# Editing a minibinder against a clostridial phosphatase domain

The target is a phosphotyrosine protein phosphatase I domain-containing protein from Clostridia, possibly just one domain of it: MNVLVVTNNPEAGERLEKLGLCVEFTDGNAKRSLLHARDLIIKGWHLAADPRGGYNKRYNPCHTVFLCDEAISNMGEDVLVLEKLAQFHDSPYRPDALYTDLELKDFQILDMSIALRTTEHLKCYMDELSYKKVRKV

The starting design is a 74-residue minibinder: SLLKKLKKAYKKGKKVQKKAAKKAGLPNSSILADAAEEVFGKIDNGSEEDTEEEIEEQMIILIDALQTFIEEYQ

The two are predicted to dock like this:
Amino acid sequence: MNVLVVTNNPEAGERLEKLGLCVEFTDGNAKRSLLHARDLIIKGWHLAADPRGGYNKRYNPCHTVFLCDEAISNMGEDVLVLEKLAQFHDSPYRPDALYTDLELKDFQILDMSIALRTTEHLKCYMDELSYKKVRKV
Amino acid sequence: SLLKKLKKAYKKGKKVQKKAAKKAGLPNSSILADAAEEVFGKIDNGSEEDTEEEIEEQMIILIDALQTFIEEYQ
Repeated sequence: MNVLVVTNNPEAGERLEKLGLCVEFTDGNAKRSLLHARDLIIKGWHLAADPRGGYNKRYNPCHTVFLCDEAISNMGEDVLVLEKLAQFHDSPYRPDALYTDLELKDFQILDMSIALRTTEHLKCYMDELSYKKVRKV
Repeated sequence: SLLKKLKKAYKKGKKVQKKAAKKAGLPNSSILADAAEEVFGKIDNGSEEDTEEEIEEQMIILIDALQTFIEEYQ
């Protein structure tokens, strides 16, 4: 199983690259990152973890999405999950432009902590497989 | 219970983080405090959306994030 990480979070992305995961960095807000991951699912990737996991994922401007090349989930359900989550970021609940640099750093570290836990959970499926390699579907 | 132990561990770590932030001349983060208060509410009052295992995971995430903040202040 090959894992591809899609993230707009430089903290999480840099840490996961140091762990040997393949990371695709996105520019911009959480919505753009989530829709990019959705487009990859349409091209044949699958969700490797629930992108709604962890604390306040819906309110965090940072999102780190784990994809894999094995058909462990239904494409229609994966697309729906990401589209609903992206639509949540259209809400005026906590617009990204109102956060201070310190608050944004807090969100980045929180998202990174979630991503590190997700990586630990995925290790049991990948001990003999290198998730340090990216393979296109 | 494991949830009560995790809540205690977070509170101890938060005291350390607050002291480190004060020494570094940095304000306290409201984001981490808001996250912890929400999860504490799930521990104290229960949750319809999250299982006990999911709440435990959320506490571990917060404790790990707290440790990262402490390390960055040093």

The site is mostly a helical stretch of the target, from D101 to H121, plus a loop bearing Y55. It mixes hydrophobic side chains such as L102, I109 and L110 with charged ones such as K105, D106 and R117. The binder meets it with helices 2 and 3 and the loop leading into helix 2.

All structures here are predicted, and the binding outcomes are computed from them rather than measured. Each round makes an edit to the reference, the best design so far, and only improvements are carried forward.

## Where helices 2 and 3 meet the target

Round 1. What happens to affinity for the target when A65Y is introduced into the binder? Prediction: affinity falls.

Binder A65, on helix 3, only grazes target I109, L110 and S113. With tyrosine there, no reliable bound arrangement emerges, which suggests that the gap is too narrow for an aromatic ring.

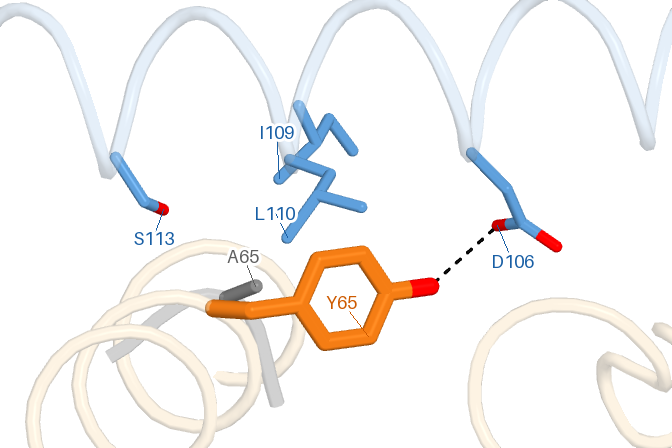
A65Y, with the old side chain in gray, the new one in orange, and target D106, I109, L110 and S113 in blue. In every panel, a dashed line is a polar contact in that particular model; the text goes by what most predictions agree on, which may be fewer bonds.

Round 2. Say we engineer E38N into the binder. Gain, loss, or no real change in binding? Prediction: a large loss.

Binder E38, on helix 2, makes only glancing contact with target Y55 and N56. Asparagine is shorter and neutral but still polar, and the variant cannot be placed with confidence. Such faint contacts do not explain so large a drop.

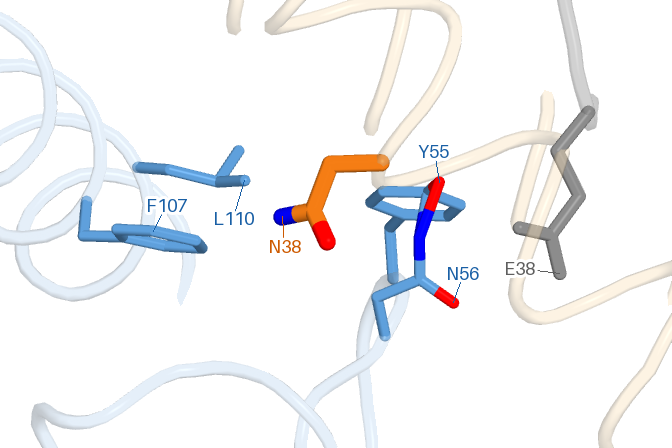
E38N laid onto the earlier pose, near target Y55, N56, F107 and L110.

Round 3. Is this binder improved by V39I? Prediction: it appears not; little changes.

Binder V39, on helix 2, rests against target Y55, and isoleucine does the same. Both are hydrophobic and branch next to the backbone, and the extra carbon seems to add little. The reference keeps valine.

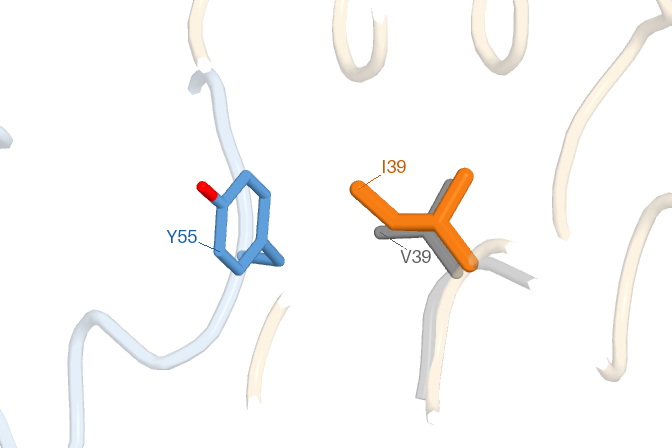
V39I beside target Y55.

Round 4. How does I31L affect this binder? Prediction: it probably underperforms the reference by a wide margin.

Binder I31, on helix 2, nestles among target E103, D106 and F107. Leucine has the same atoms but branches one carbon farther out, and the docking becomes uncertain. Shape apparently matters here beyond hydrophobicity.

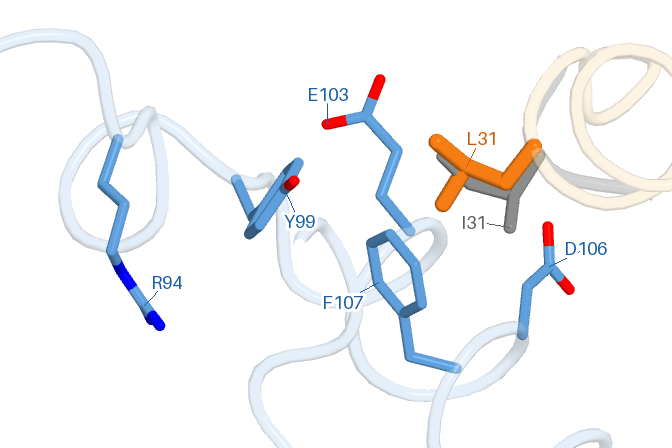
I31L among target R94, Y99, E103, D106 and F107.

Round 5. Does E72R damage binding to the target? Prediction: it doesn't; binding improves.

Binder E72, near the end of helix 3, forms a salt bridge with target K105 but also sits close to the negative charge of target E11. Arginine gives up the bridge and lies against target I109. Relief of the repulsion, along with the new packing, plausibly outweighs the loss. E72R joins the reference.

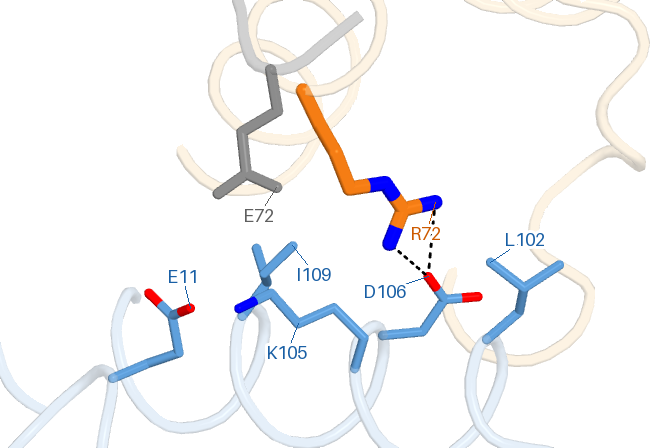
E72R with target E11, K105 and I109.

## The middle of helix 3 and the patch around target D106

Round 6. How does the I61L variant compare with the reference in affinity? Prediction: it falls far short.

Binder I61 sits against target S113, I114 and R117, and its backbone hydrogen-bonds to S113. Leucine yields no convincing complex. Moving the branch outward may put bulk where the target helix leaves no room.

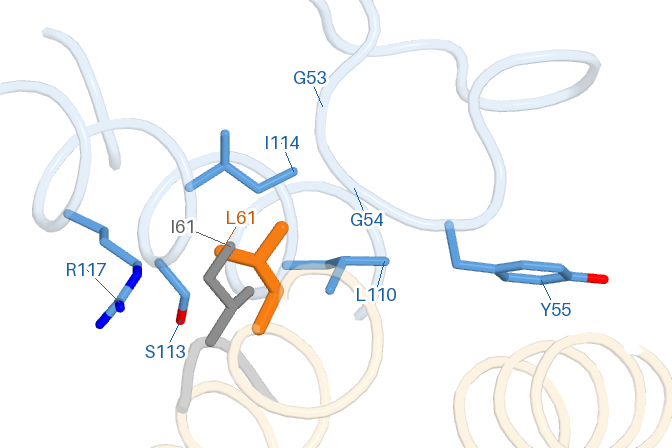
I61L near target Y55, S113, I114 and R117.

Round 7. What happens to affinity when I61K is introduced? Prediction: affinity falls sharply.

Lysine replaces the isoleucine that fits against target S113, I114 and R117, and the binder's placement becomes unreliable. A flexible, positive side chain is probably a poor partner for both the hydrophobic I114 and the positive R117.

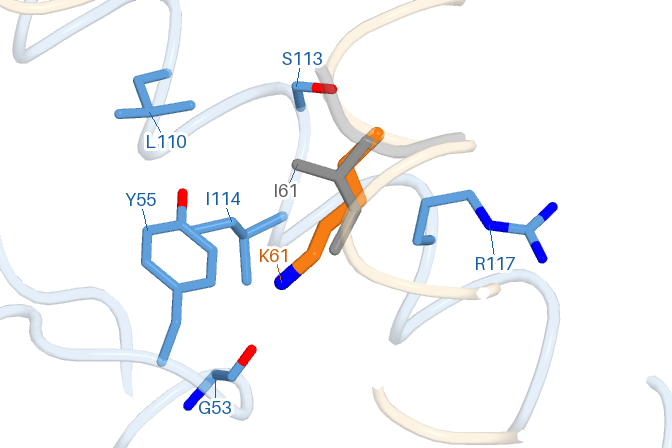
I61K laid onto the earlier pose, near target S113, I114 and R117.

Round 8. Say we engineer I31L again, now with R72 in the binder. Gain, loss, or no real change? Prediction: a large loss.

Isoleucine still contacts target E103, D106 and F107, and leucine again leaves the complex unresolved. The edit on helix 3 does not appear to loosen this preference.

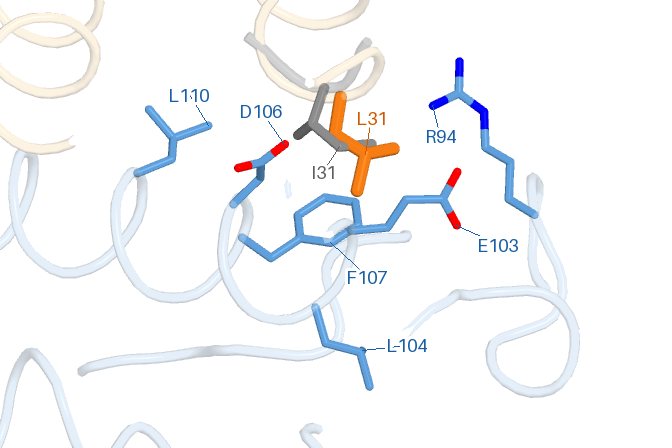
I31L with target E103, D106, F107 and L110.

Round 9. Is this binder improved by S29Y? Prediction: it appears not; binding worsens greatly.

Binder S29, in the loop before helix 2, hydrogen-bonds to target D106. Tyrosine also has a hydroxyl, but carries it at the far end of a large ring, and no dependable pose is found. The loop likely lies too close to the target for that reach.

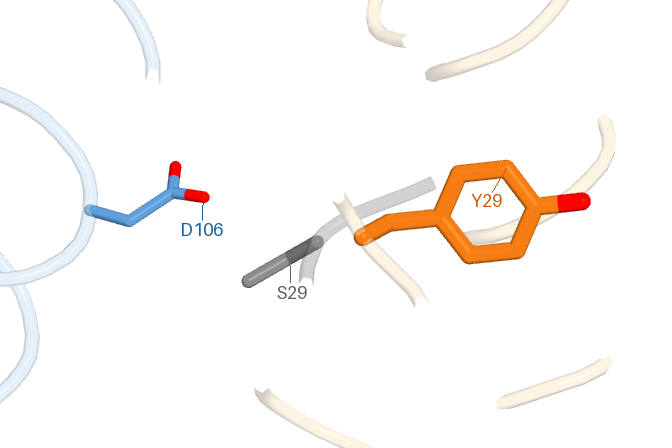
S29Y laid onto the earlier pose, beside target D106.

## Along the face of helix 3

Round 10. How does L62F affect this binder? Prediction: it probably underperforms the reference, and by a lot.

Binder L62 just brushes target L110, whereas phenylalanine presses on both L110 and Y55. Binder S29 also gains contact with target L102, but binder F69 loses its packing on target D106 and I109. The ring may shift helix 3, buying local contact at the expense of the fit farther along.

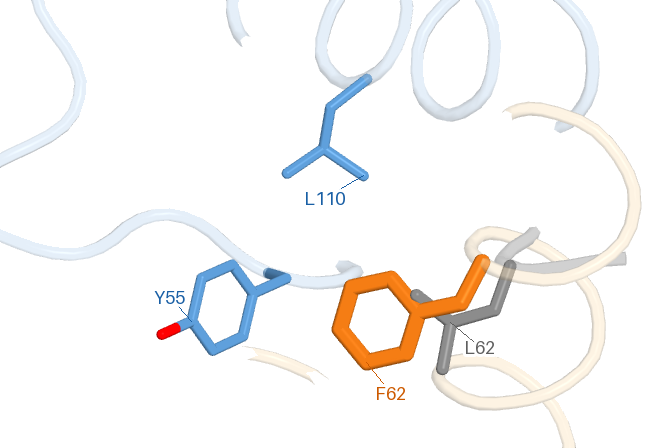
L62F with target Y55 and L110.

Round 11. Does R72V damage binding? Prediction: it does; binding suffers.

Binder R72 reaches target I109, while valine makes no lasting contact with the target. Valine also avoids the original repulsion from target E11, so arginine seems to offer something more, probably its length or its positive charge.

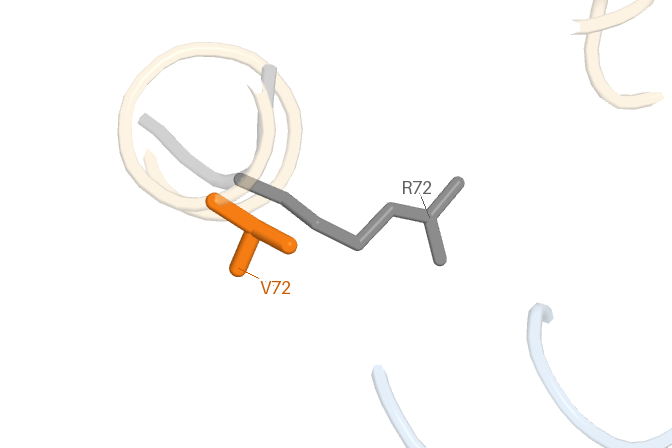
R72V with the old binder laid onto the new pose and no target residue near enough to draw.

Round 12. How does the I61V variant compare with the reference in affinity? Prediction: it matches the reference closely.

Valine keeps the packing on target S113, I114 and R117 and adds target Y55, though the backbone hydrogen bond to S113 goes. Unlike leucine and lysine, it shares isoleucine's branch at the beta carbon, which may be what this position needs. The reference retains I61.

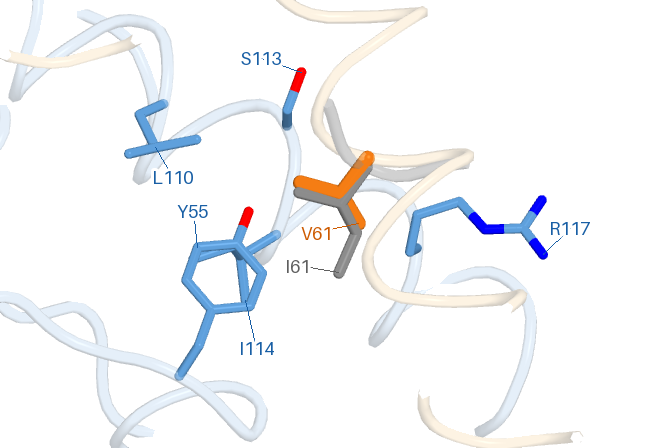
I61V among target Y55, S113, I114 and R117.

Round 13. What happens to affinity when A65L is introduced? Prediction: affinity falls steeply.

Alanine's light contact with target I109, L110 and S113 gives way to a complex with no trustworthy arrangement. Leucine and tyrosine both fare poorly here, so bulk is the likely problem. A light contact need not mean spare room.

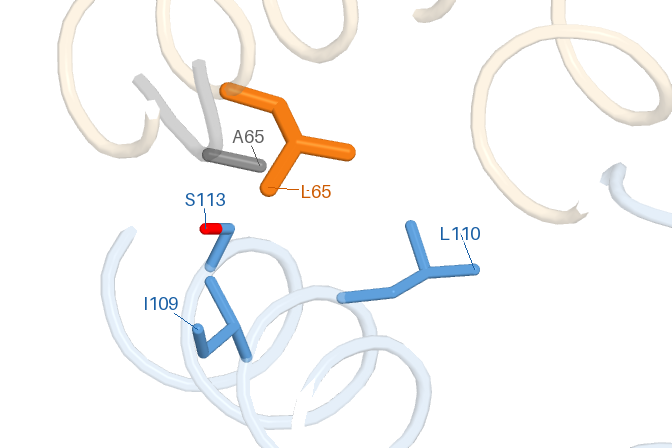
A65L facing target I109, L110 and S113.

## Around target Y55 and L110

Round 14. Say we engineer E38I into the binder. Gain, loss, or no real change? Prediction: a gain.

Where glutamate skims target Y55 and N56, isoleucine settles against Y55, and binder T68 picks up contact with target M112. Asparagine removes the charge too, so the benefit more likely comes from offering a hydrophobic surface to the tyrosine ring. E38I joins E72R in the reference.

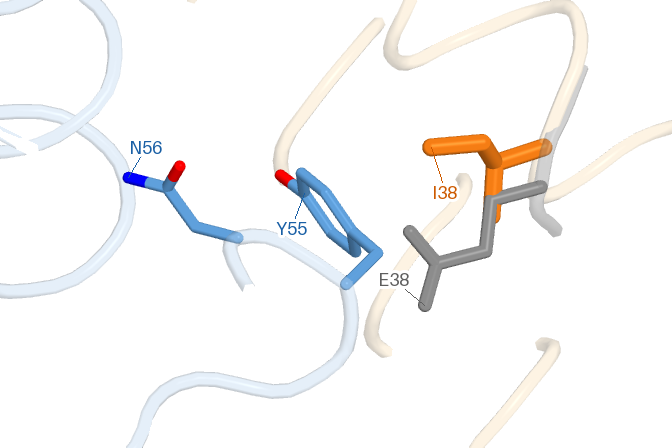
E38I beside target Y55 and N56.

Round 15. Is this binder improved by A35L? Prediction: it appears not; binding becomes much worse.

Binder A35, about a turn from position 38, already touches target Y55 with its lone methyl group. With leucine, the binder finds no clear seat. The larger side chain presumably holds helix 2 away from the target.

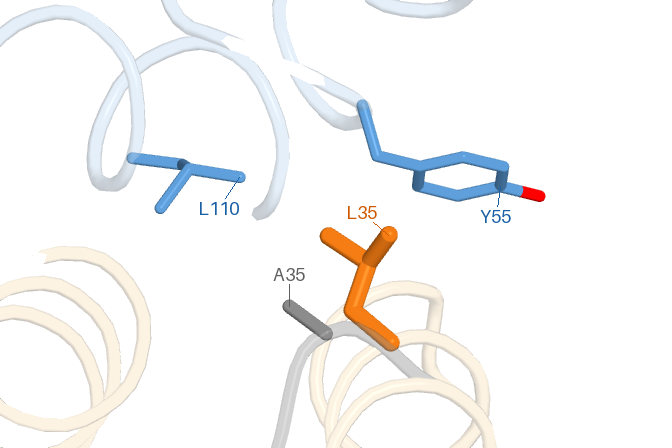
A35L near target Y55 and L110.

Round 16. How does L62M affect this binder? Prediction: it probably lands far below the reference.

Methionine turns leucine's marginal contact with target L110 into real packing. Binder L32 gains contact with target D106, while binder T68 loses target M112. These changes hardly account for the size of the drop, but as with phenylalanine, more contact at position 62 does not make a better design.

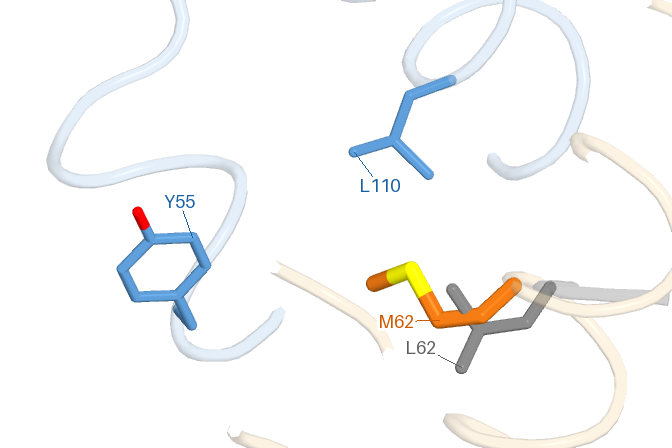
L62M with target Y55 and L110.

## The edges of the interface

Round 17. Does T68S damage binding? Prediction: it does; binding suffers.

Binder T68, on helix 3, leans on target I109 and M112, and serine scarcely reaches either. Serine keeps the hydroxyl but lacks the methyl group, pointing to that methyl as the useful part against these hydrophobic neighbours.

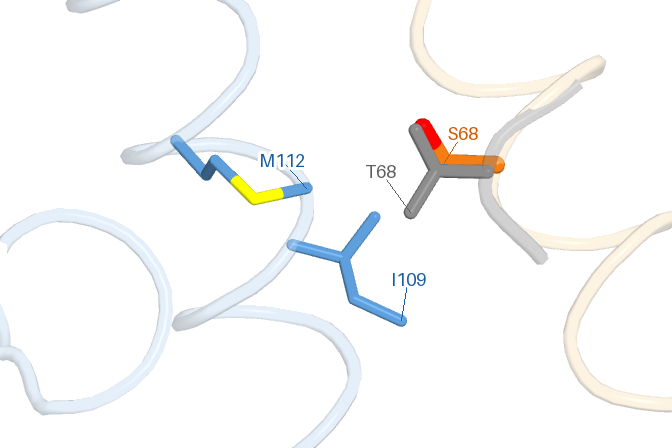
T68S beside target I109 and M112.

Round 18. How does the L26E variant compare with the reference in affinity? Prediction: it far outperforms the reference.

Binder L26, in the loop before helix 2, has no consistent target contact. Glutamate hydrogen-bonds to target T100 and to the backbone of D101 and L102, and lies against T100 and L102. Carboxylates suit the exposed backbone NH groups at the start of a helix, and such capping may outweigh the nearby negative charge of target D101.

Other contacts shift too. Binder A20 replaces P27 against target L102, binder S29 moves its hydrogen bond from target D106 to E103, and binder I61 loses its backbone bond to target S113. L26E is kept.

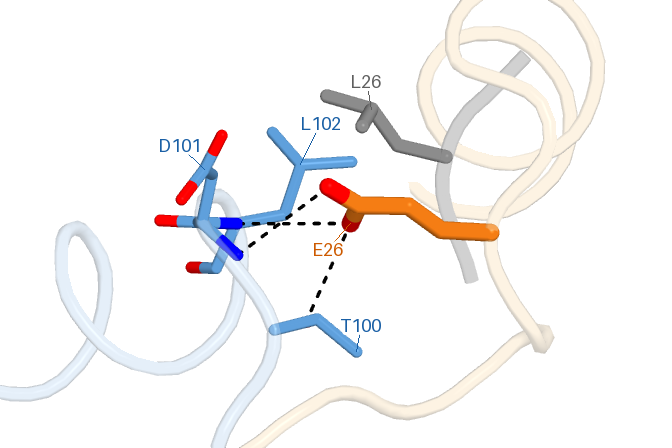
L26E with the old binder laid onto the new pose, beside target T100, D101 and L102.

## The whole interface

The best design is L26E/E38I/E72R, with a confidently modelled interface and far better predicted binding than the start: SLLKKLKKAYKKGKKVQKKAAKKAGEPNSSILADAAEIVFGKIDNGSEEDTEEEIEEQMIILIDALQTFIERYQ

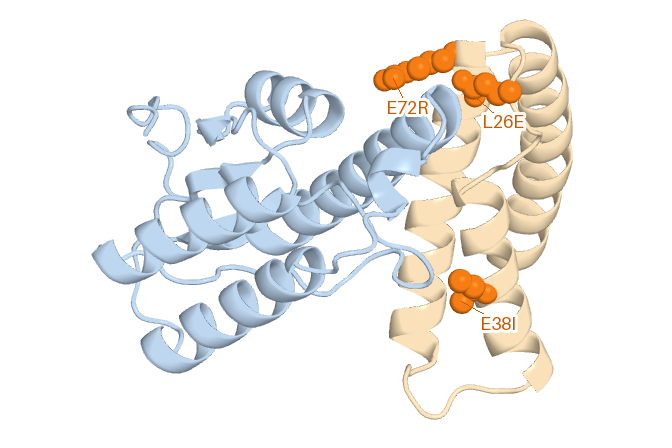
The final complex, with the target in pale blue, the binder in pale orange and the L26E/E38I/E72R side chains as orange spheres.

At the centre of this site, the predictions favor hydrophobic side chains of a particular shape. Binder position 31 prefers isoleucine to leucine against target E103, D106 and F107. Binder position 61 takes isoleucine or valine against target S113, I114 and R117. Alanine suits the close approaches at binder positions 35 and 65, leucine suits 62, and threonine at 68 covers target I109.

Around that centre, the predictions favor a binder glutamate at 26 to meet the start of the target helix, a small hydrogen-bonding residue at 29, and valine or isoleucine at 39. Isoleucine is preferred at 38, where it first meets target Y55 and in the final model rests on target K57. Arginine is preferred at 72, where it ends up in a salt bridge with target E11 despite nearby R15 and K105. Binder E57, never edited, pairs with target R117 and H121 in both the starting and final models.

The predictions argue against added bulk at binder positions 29, 35 and 65, leucine at 31 or 61, lysine at 61, phenylalanine or methionine at 62, asparagine at 38, and shorter side chains at 68 and 72. They favor preserving the close fit of the centre and adding well-matched contacts at its edges.